# Shaping a minibinder against profilin

The target is profilin from Digenea, or possibly one domain of it: MTTYPYYNPWEAHCRSLLENHHELEALCICDHENHILGAAYTRLEFENLSTVESYQVKPLVMLLGAAKPGKSSVYFLGDHYLVVHTDKESIAAKSGRKSLFLRTTSSLHIIGLNMESDGQGKHDGGKDAMCAIHDYFEAADF

The starting design is a 79-residue minibinder: SEEARLFFKPVFLGARAMLRVVLAEKGREDLLEEFEVDVEGFSEAEMRAWAFRAARVLLKYGSRYVEEQRRAKLRGEIQ

The binder's first helix lies against a tyrosine-rich target loop, Tyr4 to Tyr7. Its third helix runs from a largely hydrophobic patch around target Trp10 and Phe142, past Asp31 and His35 to Leu37, and on to Ser50 through Ser54. All structures and binding outcomes here are computed predictions, not measurements.

## Step 1. Met18Ala

Does Met18Ala sacrifice binding strength? Yes, predicted strength drops, so methionine stays. In helix 1, binder Met18 rests against target Tyr6, whereas alanine makes no lasting contact. A lone methyl group is probably too short to reach the loop.

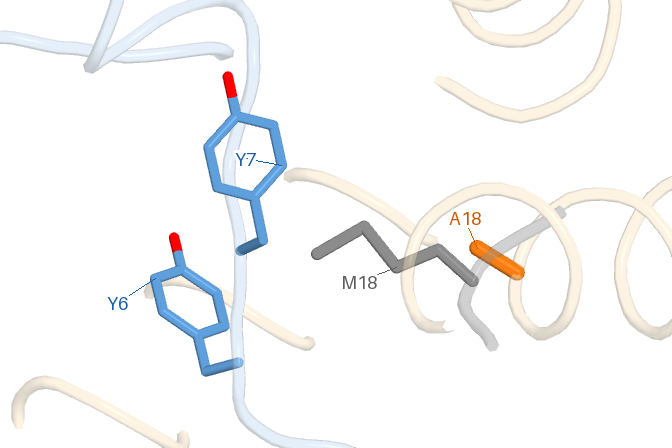
Met18Ala, with the old side chain gray, the new one orange, and target Tyr6 and Tyr7 blue. Only one of the repeated predictions is pictured each time, with dashes for its possible hydrogen bonds; the text counts only contacts that most of the models share.

## Step 2. Glu67Leu

Glu67Leu: keep or toss? Toss; predicted binding is far worse. In helix 3, binder Glu67 touches target His35 and Ile36 and hydrogen-bonds to Ser54 and the Ile36 backbone. Leucine keeps only the His35 contact, and binder Ser63 also loses its bond to target Asp31. A hydrocarbon side chain seems ill suited to these polar partners.

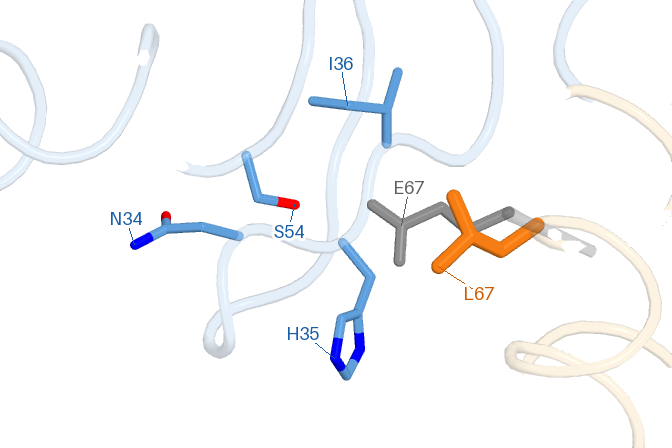
Glu67Leu beside target His35, Ile36 and Ser54.

## Step 3. Ala15Val

Does Ala15Val retain less affinity than the best design so far? No, modelled affinity is about the same, and alanine stays. Both residues touch target Tyr7 from helix 1, so the extra bulk finds no new partner. Elsewhere, binder Arg71 loses its salt bridge to target Glu53.

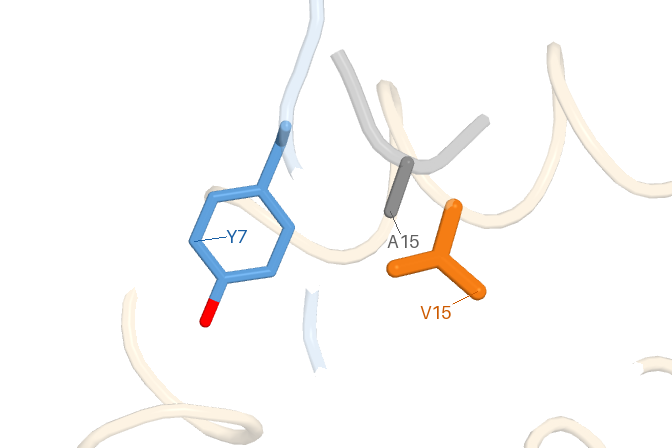
Ala15Val beside target Tyr7.

## Step 4. Glu67His

What happens to binding with Glu67His? Very little, by prediction, so glutamate remains. Histidine preserves the contacts with target His35 and Ile36, including the backbone hydrogen bond, but drops the bond to Ser54. Compared with leucine, this suggests that the backbone bond is the one that matters.

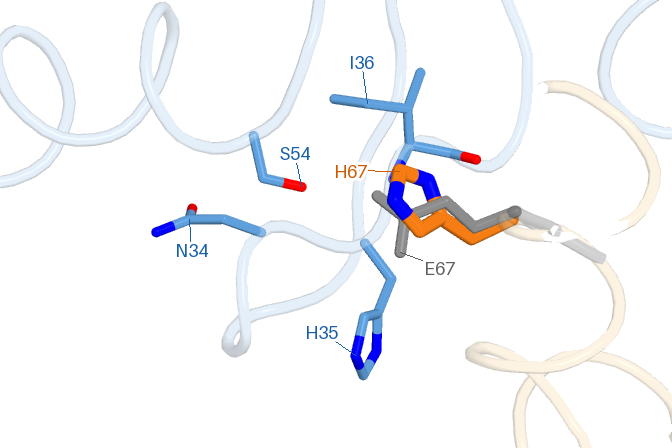
Glu67His near target His35, Ile36 and Ser54.

## Step 5. Met18Ile + Arg64Lys

Could Met18Ile + Arg64Lys weaken the interaction? Yes, it is expected to, and both are dropped. Isoleucine gives up methionine's contact with target Tyr6 and only grazes Tyr7. In helix 3, lysine touches target His35 just as arginine does. Position 18 is the likelier cause, though the pair cannot be separated.

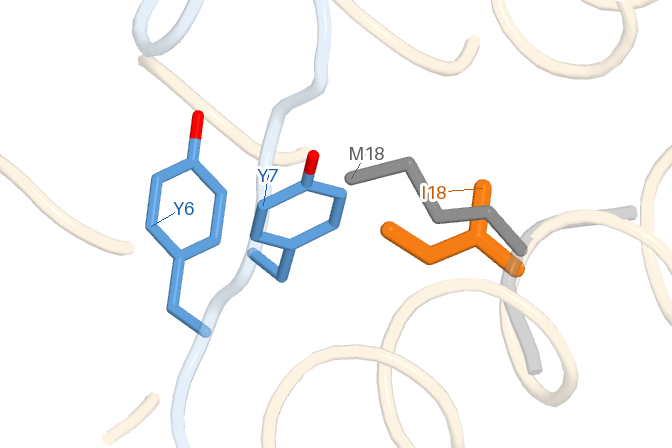
Met18Ile near target Tyr6 and Tyr7.

## Step 6. Val11Ile

How does Val11Ile affect binding? The computed effect is neutral, and valine stays. Either branched side chain leans on target Tyr7 from helix 1. The salt bridge from binder Arg71 to target Glu53 again disappears without evident cost, so it may contribute little.

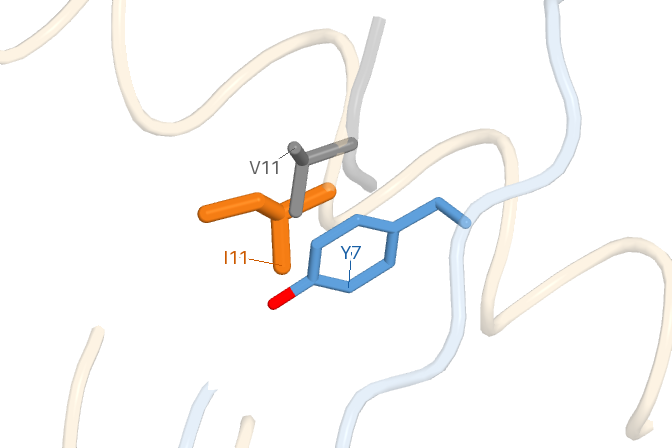
Val11Ile beside target Tyr7.

## Step 7. Glu67Ser

Does Glu67Ser cost binding strength? No, predicted strength improves, making this the best design so far. Serine gives up the packing against target Ile36 and the bond to Ser54, but still touches His35 and bonds to the Ile36 backbone. Binder Ser63 now also nestles against target Asp31. A small polar residue may let the helix settle while keeping the useful bond.

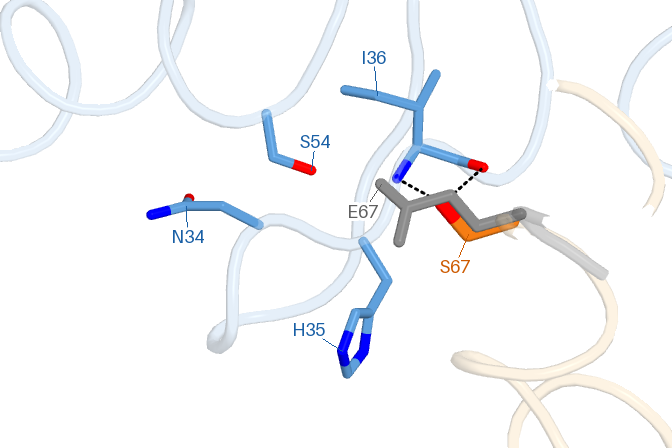
Glu67Ser with target His35, Ile36 and Ser54.

## Step 8. Ser63Pro

Is Ser63Pro one to keep or toss? Toss; modelled binding worsens sharply. Binder Ser63 touches and hydrogen-bonds to target Asp31. The proline variant cannot be placed reliably, so its contacts are unknown. Proline lacks a backbone amide hydrogen and may distort helix 3.

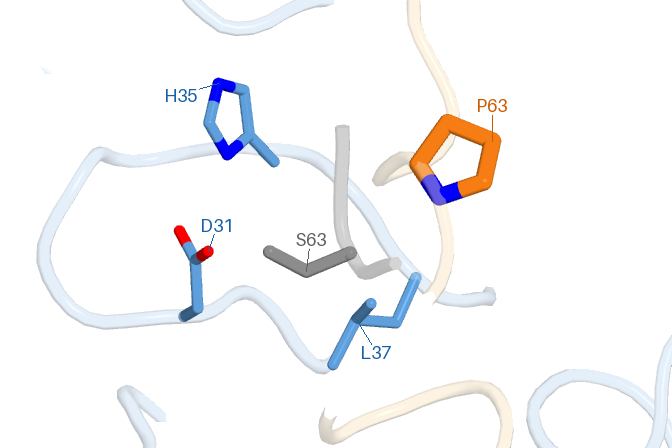
Ser63Pro, laid onto the earlier design's pose, with target Asp31, His35 and Leu37.

## Step 9. Arg70Phe

Does Arg70Phe hold less affinity than the best design so far? Yes, far less is predicted, so arginine stays. From helix 3, binder Arg70 touches target Ile36 and hydrogen-bonds to the backbones of Ser50 and Val52. Phenylalanine lies against target Glu11, Ile36, Gly38 and Ala39, and several contacts shift elsewhere. The added packing apparently cannot replace bonds that the ring is unable to donate.

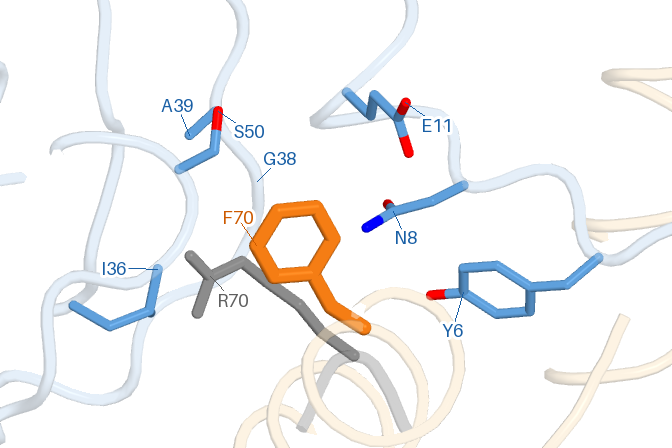
Arg70Phe among target Glu11, Ile36, Gly38, Ala39 and Ser50.

## Step 10. Phe52Met + Leu59Ile

What happens if we go with Phe52Met + Leu59Ile? Predicted binding gets weaker, and neither helix 3 mutation is kept. Methionine retains phenylalanine's contacts with target His13, Ala140 and Phe142 and adds Tyr136. Isoleucine keeps target Trp10 and Phe142 but trades Leu108 for Leu37. Binder Ala55 also loses a backbone hydrogen bond to target Trp10. The original shapes may fit this patch better, but neither mutation can be blamed alone.

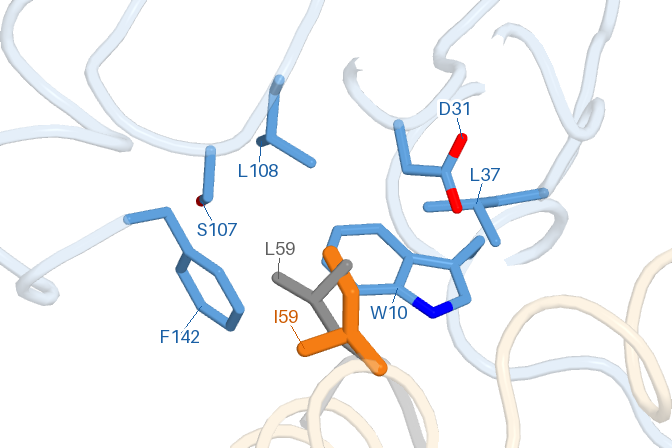
Leu59Ile among target Trp10, Leu37, Leu108 and Phe142.

## Step 11. Val66Asn

Could Val66Asn loosen the interaction? Yes, it is predicted to weaken it greatly, so valine stays. In helix 3, binder Val66 sits against target Leu37, while asparagine hydrogen-bonds to that residue's backbone instead. The bond probably fails to repay the lost hydrophobic contact and the cost of stripping water from an amide.

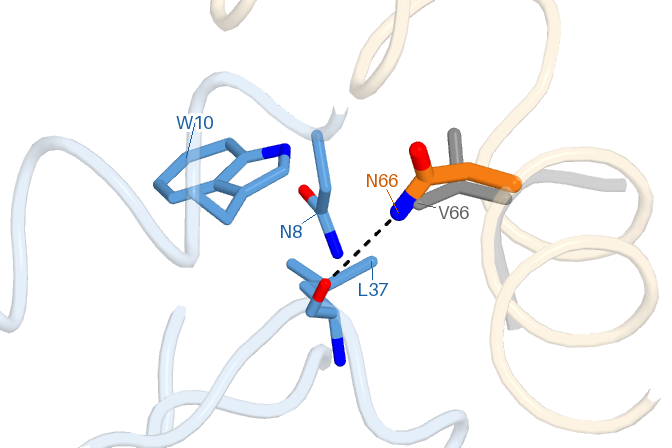
Val66Asn near target Asn8, Trp10 and Leu37.

## Step 12. Pro10Arg + Lys73Tyr

What is the effect of Pro10Arg + Lys73Tyr? Very favourable: computed binding improves greatly, and both carry forward. In helix 1, proline's contact with target Pro5 gives way to arginine brushing Tyr7. In helix 3, tyrosine replaces lysine against target Tyr6. Binder Phe7 gains target Ala12, His13 and Ser16, while binder Val11 and Ala15 leave target Tyr7.

Removing proline may let helix 1 reseat, and an aromatic neighbour may suit target Tyr6, but neither mutation is tested alone.

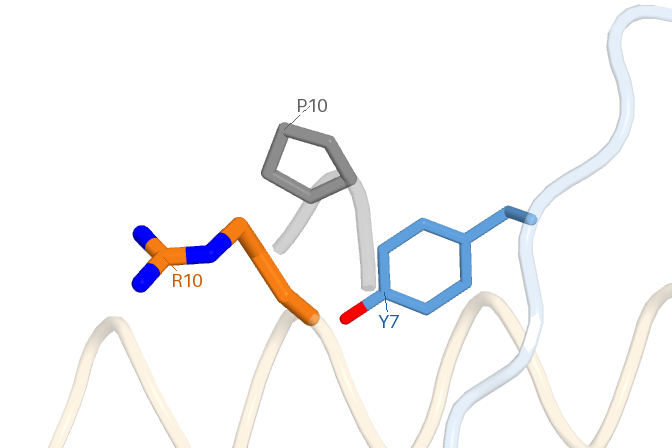
Pro10Arg near target Tyr7, with the old binder laid onto the new pose.

## Step 13. Ser63Ala

Does Ser63Ala give up binding strength? No, predicted strength is preserved, though without a gain serine stays. Alanine still touches target Asp31 but loses serine's hydrogen bonds to Asp31 and His35. Those bonds appear dispensable, which points to backbone shape or crowding as proline's problem here.

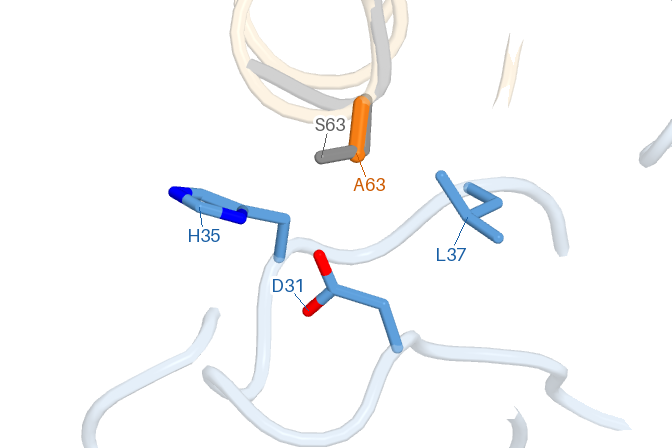
Ser63Ala beside target Asp31, His35 and Leu37.

## Step 14. Ala55Met

Ala55Met: keep or toss? Keep; predicted binding improves. In helix 3, alanine touches target Trp10 and Phe142, and methionine reaches Pro9 and His13 as well. Its long, flexible side chain plausibly fills spare room among these rings. Binder Arg70 also gains a salt bridge to target Glu11, and binder Met18 shifts from target Pro9 to Tyr6.

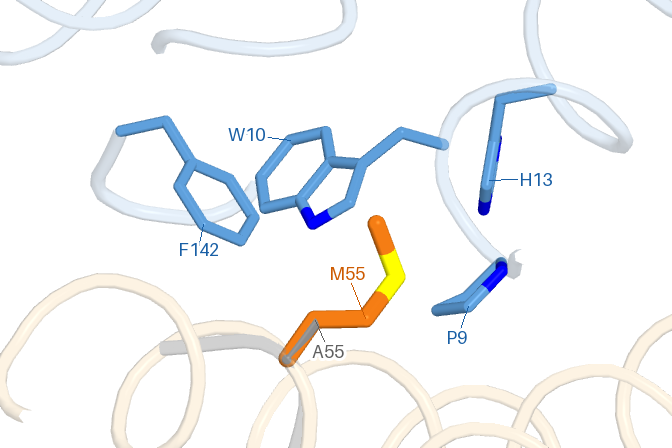
Ala55Met among target Pro9, Trp10, His13 and Phe142.

## Step 15. Leu58Phe

Does Leu58Phe retain less affinity than the best design so far? Yes, modelled affinity falls, and leucine stays. From helix 3, leucine lightly touches target Pro9 and Trp10, while phenylalanine only skims Trp10. Binder Ala17, Met18 and Phe52 lose target Tyr4, Tyr6 and His13, respectively. The local contacts explain little, but the ring may unsettle packing elsewhere.

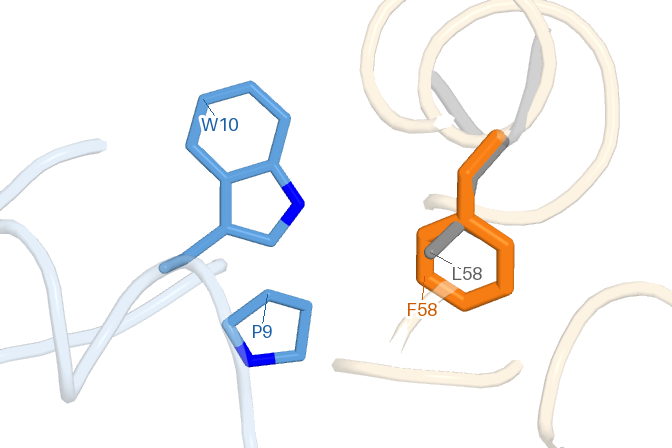
Leu58Phe near target Pro9 and Trp10.

## Step 16. Met18Leu

What happens to binding with Met18Leu? It is predicted to be roughly unchanged, so methionine remains. Leucine rests on target Pro9 instead of Tyr6. Unlike alanine and isoleucine, both tried in an earlier design, it keeps a steady nonpolar contact, which may be enough.

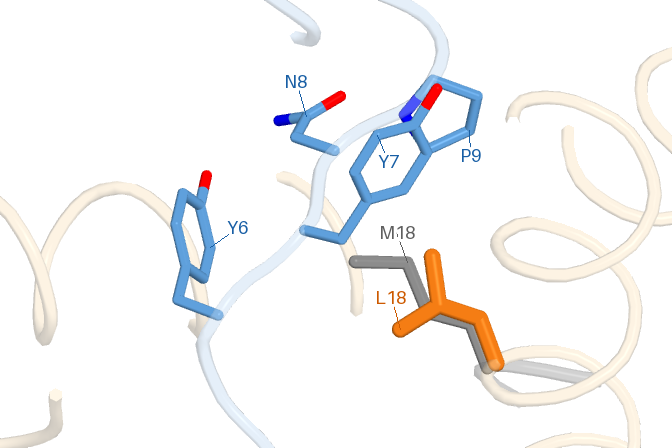
Met18Leu beside target Tyr6, Tyr7, Asn8 and Pro9.

## The resulting design

The best design overall carries Pro10Arg + Ala55Met + Glu67Ser + Lys73Tyr. Its interface is modelled with confidence, and it is predicted to bind far better than the start.

Its sequence is: SEEARLFFKRVFLGARAMLRVVLAEKGREDLLEEFEVDVEGFSEAEMRAWAFRAMRVLLKYGSRYVSEQRRAYLRGEIQ

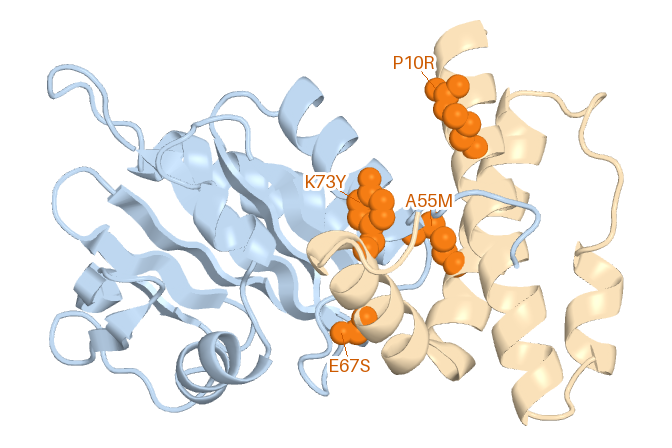
The final complex, with the target pale blue, the binder pale orange and the mutated side chains as orange spheres.

## What this target wants

Along helix 3, the predictions favor hydrophobic binder residues Phe52, Met55 and Leu59 on the patch around target Trp10 and Phe142, and binder Val66 against target Leu37. Binder position 63 suits a small residue, serine or alanine. Binder Ser67 and Arg70 supply hydrogen bonds to the target backbone, and the arginine also pairs with target Glu11.

Near the target's tyrosine-rich loop, the predictions favor binder Arg10 and Tyr73 together, with methionine or leucine at position 18.

On the binder, they argue against alanine at 18, phenylalanine at 58 or 70, proline at 63, asparagine at 66 and leucine at 67, as well as the pairs Met18Ile + Arg64Lys and Phe52Met + Leu59Ile. Broadly, the favored designs keep nonpolar side chains on the target's hydrophobic surfaces and polar ones at the backbone of target Ile36 and Ser50.